Reading a minibinder's interface with a tail assembly chaperone

The target, a tail assembly chaperone from Lactobacillaceae: MLKLDLRNKDGKVEHFQETFVPALKLIEGLKLTPENFPDLDESDWMEKNAEFMASCFEDKSVTKQRILDGVAAWDFNKVFNTFNQQLFGIDPKKVAASESAEKKH

The starting binder, 88 residues long: SEEEVIEEVEELVKELEKLAEEVVDPELKEAIREFIRAVRSLIRLAINGDMSAAVLKYFVSNEYYNFKFAVIRILNRRRWRRRRRRRR

Structure prediction before any mutation:
């Protein structure tokens, strides 16, 4: 299940979810790599990632532009990482444990 | 094999650790260390069977982009500061 929280023009957070994602989206996701897109600058990369996220929702109000407008600039990488964990079925408890183990230094 | 992919990513970490020790600039050093921590967290998930090798490579490549853009921002700020000093 995909979950995405987007701030609207009124400053309120809207909650979106998707319960069915076609397996084709996993294939498309795995192709979003530097090898396939070597010349993208940061803005191009952000737009490509937002476009991909939007394409995974049947709710057509979830668009590339809606995501770019509704996610704080400093949260975008985290939002995309969380999205990818959900898409590939990575257990969030395992992720949190792994991240805590690596904070040691 | 999956083991070979994990070993390849572990070798990447070893090379990045060497680079972080050699780099003097504290902003660049921290950017490299943040990338190392992210990749090590991903390696841990893969070793524990929580992530496949194909997914590991994908997540590492995303972390690589985050790192690449962080470095570019640091270098652009350094160029801007140098140009301003030369003019004054």
């Amino acid at each position: 299940m995909l979950k995405l929280d987007l701030r609207n023009k009124d400053g309120k957070v809207e909650h979106f979810q998707e319960t069915f994602v076609p397996a084709l989206k996993l294939i498309e996701g795995l192709k979003l790599t530097p090898e396939n897109f070597p010349d993208l600058d940061e803005s191009d990369w952000m737009e490509k990632n937002a476009e991909f996220m939007a394409s995974c929702f049947e709710d057509k109000s979830v668009t590339k532009q809606r995501i770019l407008d509704g996610v704080a600039a400093w949260d975008f990488n985290k939002v995309f990482n969380t999205f990818n964990q959900q898409l590939f079925g990575i257990d969030p408890k395992k992720v949190a444990a792994s991240e805590s183990a690596e904070k040691k230094h | 094999s999956e083991e070979e992919v994990i070993e390849e990513v572990e070798e990447l970490v070893k090379e990045l650790e060497k680079l972080a020790e050699e780099v003097v600039d504290p902003e660049l050093k921290e950017a490299i260390r943040e990338f190392i921590r992210a990749v090590r967290s991903l390696i841990r998930l893969a070793i524990n069977g929580d992530m496949s090798a194909a997914v590991l490579k994908y997540f590492v490549s995303n972390e690589y982009y985050n790192f690449k853009f962080a470095v570019i921002r640091i270098l652009n700020r350094r160029r801007w500061r140098r140009r301003r000093r030369r003019r004054r």

The binder's second helix lies against a helical stretch of the target from Lys94 to Ala101, and against Glu102 just beyond. Its third helix runs across target Phe88, Asn84 and Asn77, and over Pro34, Trp45 and Glu42. All structures and binding effects here are computed, not measured, and may be mistaken. Changes always refer to binder residues, and each step builds on the best design so far.

1. Binder Tyr58, in the third helix, touches target Gly29, Leu30, Leu32 and Phe88 and hydrogen-bonds to Asn84. Does Y58F leave binding better or worse? Prediction: better, and the change is kept. Phe58 gives up the hydrogen bond and settles against target Leu30, Thr33, Phe80, Asn84 and Phe88, while binder Tyr65 gains a hydrogen bond to the backbone of target Leu40. These largely hydrophobic surroundings probably suit a ring without a hydroxyl.

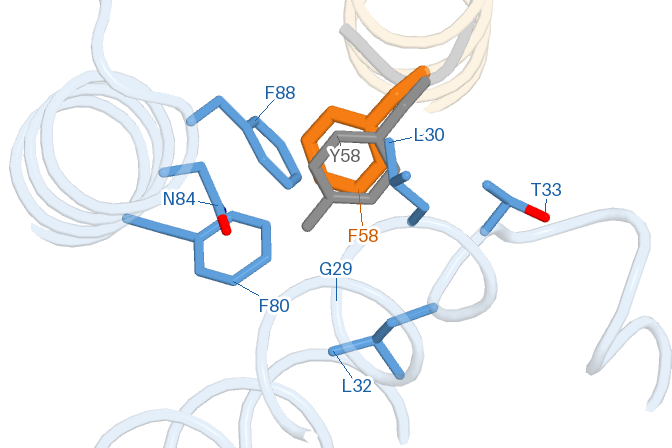
Y58F, with the old side chain in gray, the new one in orange and target residues, including Leu30, Phe80, Asn84 and Phe88, in blue. The close-ups each come from a single predicted structure, whose polar contacts are dashed; the text follows the consensus of the predictions, so the two can differ.

2. In the binder's second helix, Arg33 has no lasting contact, while Ser41 hydrogen-bonds to target Ser98 and the backbone of Glu99. Would R33E + S41V be worth keeping? Prediction: yes, binding improves, so both stay. Val41 retains the backbone hydrogen bond to Ser98 and rests against Ser98, Glu99 and Glu102. Added packing may outweigh the lost hydroxyl, but Glu33, though still off the interface, could also contribute.

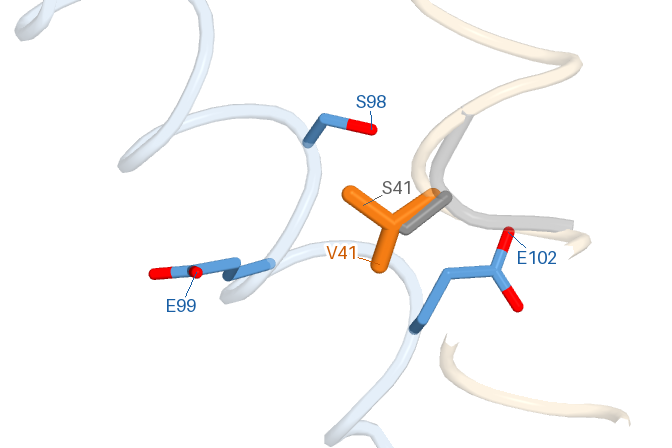
S41V beside target Ser98, Glu99 and Glu102.

3. Binder Phe59, in the third helix, lies against target Asn84, Gln85 and Phe88. Should F59H be considered a downgrade? Prediction: yes, a large one. His59 still meets Asn84 and Phe88 but loses Gln85. A smaller, more polar ring is probably a poor substitute beside the hydrophobic face of Phe88.

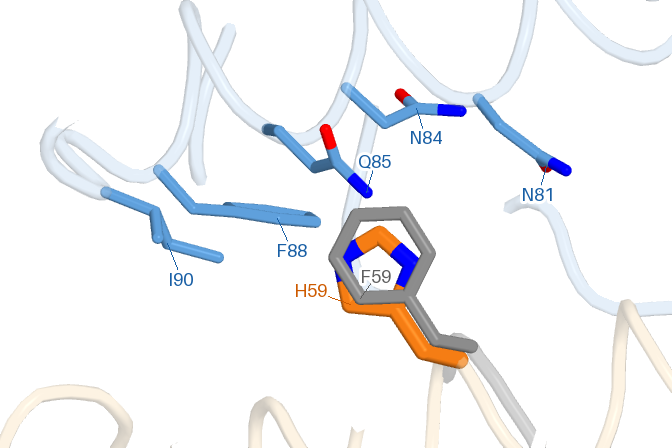
F59H with target Asn84, Gln85 and Phe88.

4. Binder Arg44, in the second helix, touches target Ser98 and Ala101 and forms a salt bridge with Glu102. Binder Asn66, in the third, hydrogen-bonds to target Asn77. Does R44E + N66S outperform the best design so far? Prediction: no, it underperforms. Glu44 hydrogen-bonds to Ser98 but puts a negative charge near Glu102, and the shorter Ser66 only grazes Asn77. Charge repulsion, the lost bond to Asn77 or both could be responsible.

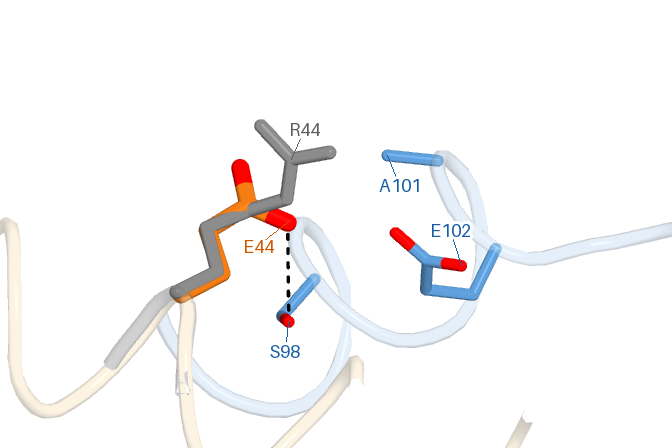
R44E near target Ser98, Ala101 and Glu102.

5. Next to the binder's salt-bridging Arg44, Leu45 nestles against target Lys94, Val95 and Ser98. Would R44E + L45F set the binder back? Prediction: yes, binding worsens. Glu44 hardly reaches Ser98, and Phe45 trades Ser98 for Ile90. Binder Arg40 picks up a salt bridge with Glu102, but Val41 loses its backbone hydrogen bond and Asp50 leaves target Lys94. The larger ring may displace the helix, though the charge reversal could also explain the decline.

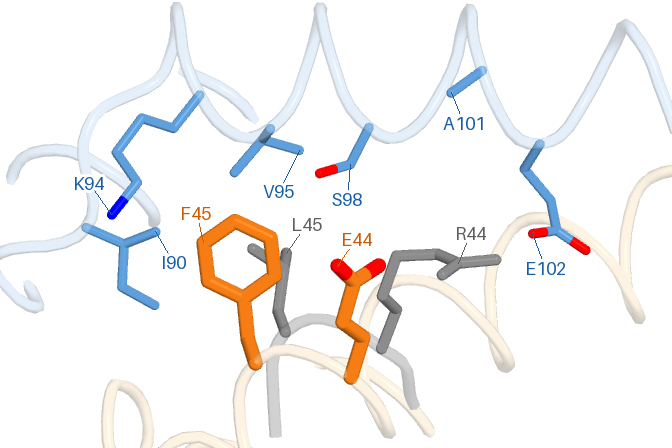
R44E + L45F among target Ile90, Lys94, Val95, Ser98 and Glu102.

6. Binder Phe58 sits among target Leu30, Thr33, Phe80, Asn84 and Phe88. Farther along its helix, Tyr65 covers target Pro34 and Trp45 and bonds to the Leu40 backbone. Is binding better or worse with F58L + Y65F? Prediction: neither, it looks about equal, and the pair is not adopted. Leu58 keeps only Phe88, which binder Phe59 now loses, while Phe65 holds Pro34 and Trp45 without the hydrogen bond. The thinner contacts do not explain the even result.

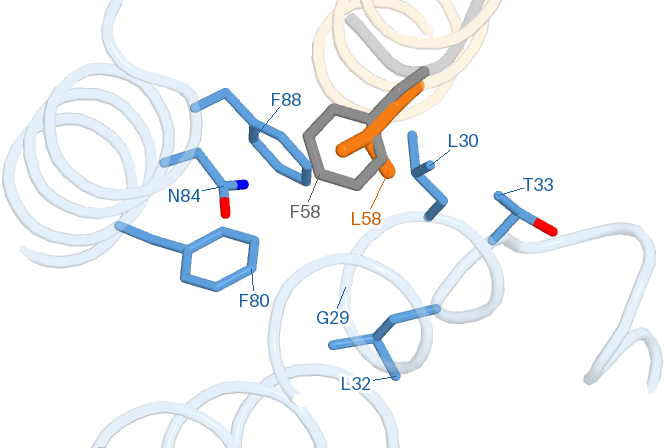
F58L amid target Leu30, Thr33, Phe80, Asn84 and Phe88.

7. Binder Val41 and Leu45, a helical turn apart, together touch target Lys94, Val95, Ser98, Glu99 and Glu102. Is V41Y + L45N worth adopting? Prediction: no, binding declines sharply. The model cannot place this binder reliably, so there are no new contacts to read. Tyrosine may be too bulky at 41, or asparagine too polar to face Val95.

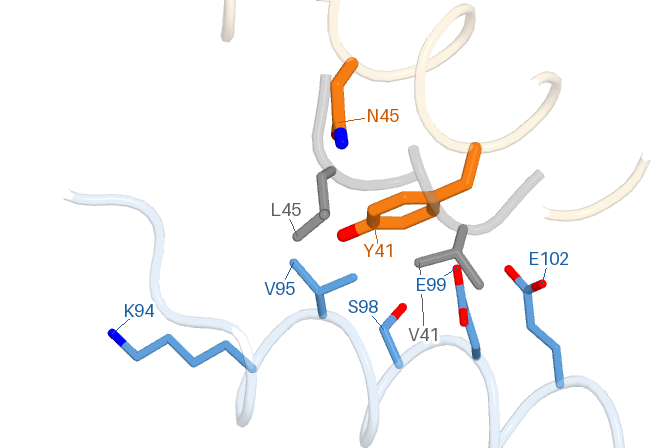
V41Y + L45N with target Lys94, Val95, Ser98, Glu99 and Glu102.

8. Binder Phe59 meets target Asn84, Gln85 and Phe88, and binder Tyr65 meets Pro34, Trp45 and the Leu40 backbone. Is F59L + Y65Q a downgrade? Prediction: no, essentially a lateral move, and neither change is retained. Leu59 touches only Phe88, and Gln65 just brushes Pro34 and Trp45. Small gains elsewhere, such as binder Phe69 against target Asp41, may compensate, but the contacts give no clear reason why losing both rings is tolerated.

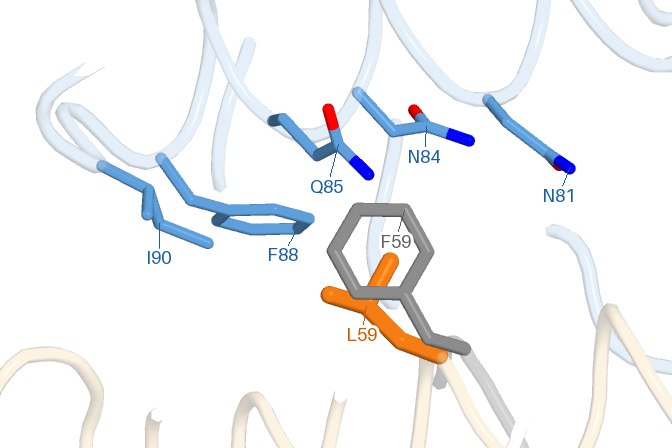
F59L near target Asn84, Gln85 and Phe88.

9. Binder Arg44 pairs with target Glu102, while Glu63, in the third helix, scarcely reaches target Asn81. Does R44N + E63R beat the best design so far? Prediction: no, they perform alike, so the pair is set aside. Asn44 hydrogen-bonds to Glu102, and Arg63 finds no stable partner. This suggests that a neutral hydrogen-bond donor can stand in for the salt bridge, avoiding the like charge that glutamate brings.

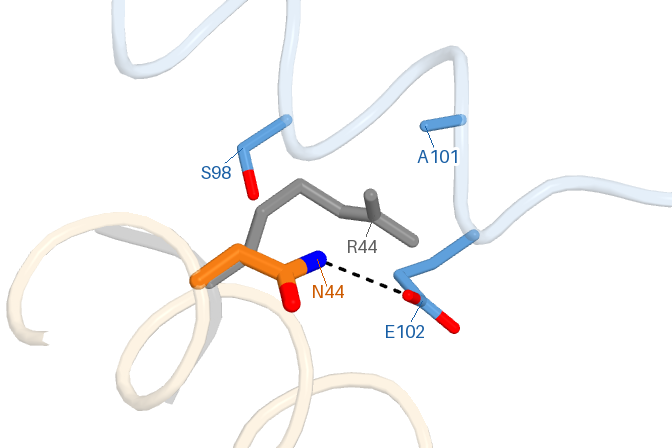
R44N beside target Ser98, Ala101 and Glu102.

10. Asp50, in the loop between the binder's second and third helices, touches target Lys94, and binder Phe59 lies against Asn84, Gln85 and Phe88. Would D50E + F59I be a move backward? Prediction: yes, binding worsens greatly. Glu50 gains a salt bridge with Lys94, but Ile59 loses Asn84 and Phe88 and only skims Gln85 and Ile90. Poorer packing at 59 is the likelier cause, although the changes are not tested separately.

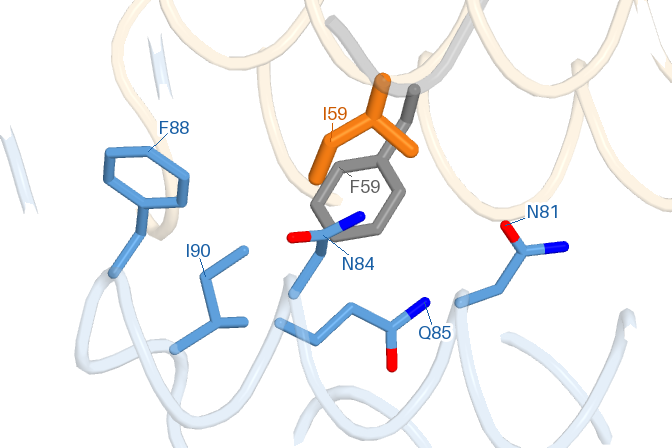
F59I with target Asn84, Gln85, Phe88 and Ile90.

11. Binder Leu45 contacts target Lys94, Val95 and Ser98, and binder Phe59 again starts against Asn84, Gln85 and Phe88. Does L45I + F59L leave binding better or worse? Prediction: far worse. Ile45 loses Lys94, while Leu59 slips off Phe88 and makes only faint contact with Asn84 and Ile90. Leu59 is tolerated in step 8, where it keeps Phe88, so the fault may lie with isoleucine's different branching or with loosening both patches at once.

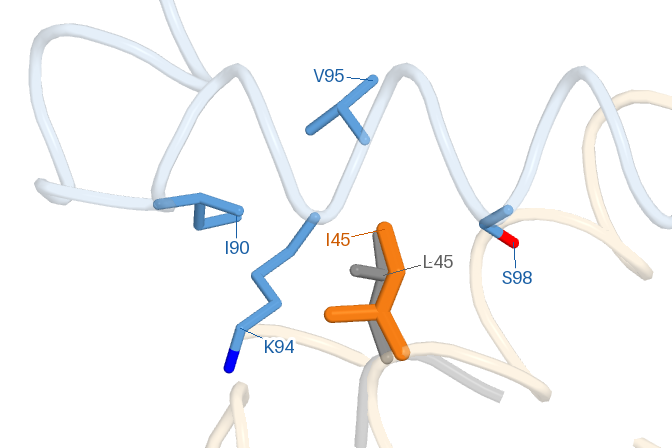
L45I against target Ile90, Lys94, Val95 and Ser98.

12. Lys18, in the binder's first helix, has no lasting target contact, while binder Tyr65 covers Pro34 and Trp45 and bonds to the Leu40 backbone. Would K18R + Y65L be worth keeping? Prediction: yes, binding improves, and both are carried forward. Leu65 holds Pro34 and Trp45 without the hydrogen bond. Binder Ser61 now meets target Thr33 and Pro34, and Phe58 shifts from Thr33 to Leu32. Leucine may let the helix seat more snugly, though a contribution from Arg18, still off the interface, cannot be excluded.

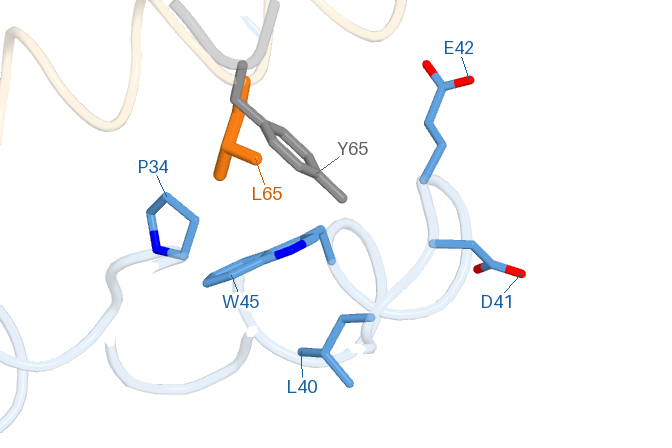
Y65L near target Pro34, Leu40 and Trp45.

13. Leu28, in the binder's second helix, makes no regular contact with the target. Should L28I count as a downgrade? Prediction: no, binding is essentially level, and Leu28 stays. Ile28 also lies away from the target, so this exchange of similar side chains probably leaves the interface undisturbed.

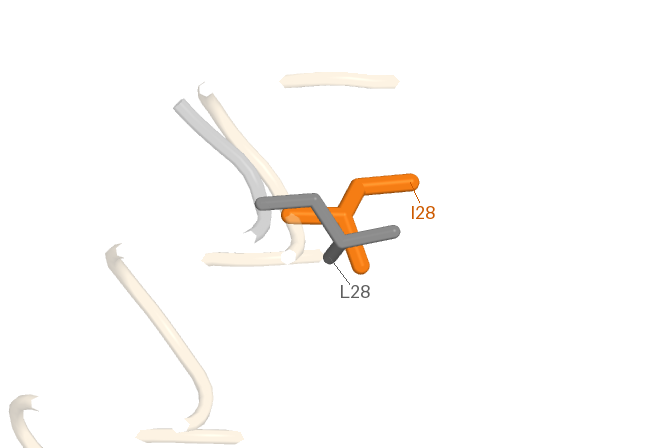
L28I, with no target residue close enough to be drawn.

14. Neither Glu21, in the binder's first helix, nor Arg88, at the end of its tail, engages the target. Does E21A + R88Q outperform the best design so far? Prediction: no, they perform alike, and the changes are dropped. The replacements find no partners either. Removing opposite charges also preserves the net charge, which may help explain the even result.

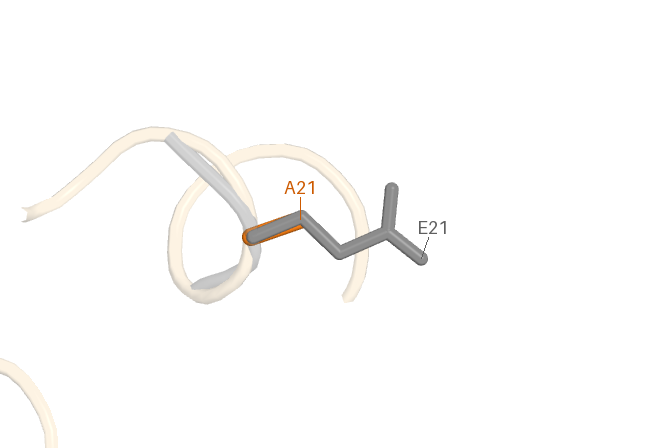
E21A, with no target residue near enough to show.

15. In the binder's third helix, Asn62 touches target Phe80, while Phe67 has no steady partner on the target. Would N62L + F67Y set the binder back? Prediction: no, it is more like standing still, so neither is kept. Leu62 also touches Phe80, Tyr67 stays out of contact, and binder Phe58 loses target Leu32. Leucine might seem a natural neighbor for an aromatic ring, but it reaches no additional target residue.

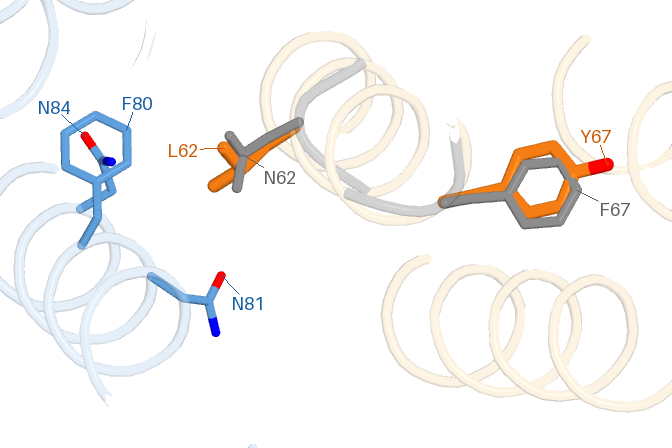
N62L + F67Y near target Phe80, Asn81 and Asn84.

16. Binder Met51, in the loop before the third helix, rests on target Ile90, and binder Leu65 spans Pro34 and Trp45. Is binding better or worse with M51V + L65A? Prediction: much worse. Val51 keeps Ile90, but Ala65 reaches only Pro34, and binder Ser61 loses target Thr33. Alanine is probably too short to cover Trp45, which even glutamine brushes, though Val51 may share the blame.

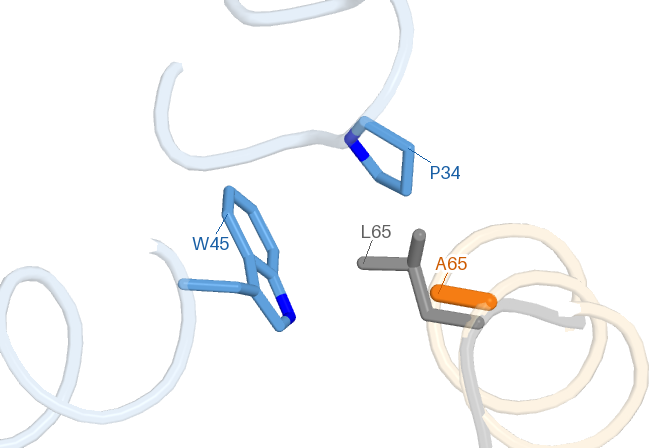
L65A beside target Pro34 and Trp45.

The best design overall comes from step 12 and carries K18R + R33E + S41V + Y58F + Y65L. It is predicted to bind far better than the start, with a confidently modelled interface.

Its sequence: SEEEVIEEVEELVKELERLAEEVVDPELKEAIEEFIRAVRVLIRLAINGDMSAAVLKFFVSNEYLNFKFAVIRILNRRRWRRRRRRRR

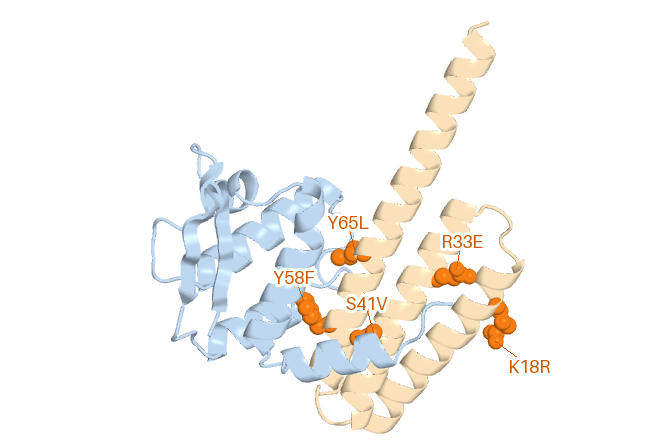
The whole final complex, with the target in pale blue, the binder in pale orange and the side chains that differ from the start as orange spheres.

Against this target, the predictions favor well-fitted hydrophobic side chains. Around target Phe88, they favor phenylalanine at binder positions 58 and 59. Leucine is tolerated at either in certain pairings, but histidine at 59 is costly, as are the pairs that pull this position off Phe88. Over target Pro34 and Trp45, binder position 65 does best with leucine and needs no hydrogen bond. Larger or polar side chains pass there, while alanine looks too small.

Along target Lys94 to Glu102, the predictions favor compact valine at binder position 41, leucine at 45, and arginine or perhaps a neutral hydrogen-bond donor at 44. Glutamate at 44, a bulky ring at 41 and every replacement tried at 45 appear only in designs predicted to bind worse, though always alongside another change. The best design also retains binder Met51 against target Ile90, Asn66 bonded to Asn77, Phe69 against Trp45 and Arg73 paired with Glu42, none of them tested alone. Above all, the predictions favor preserving the packing at target Phe88, Trp45 and Val95 while keeping negative charge away from Glu102.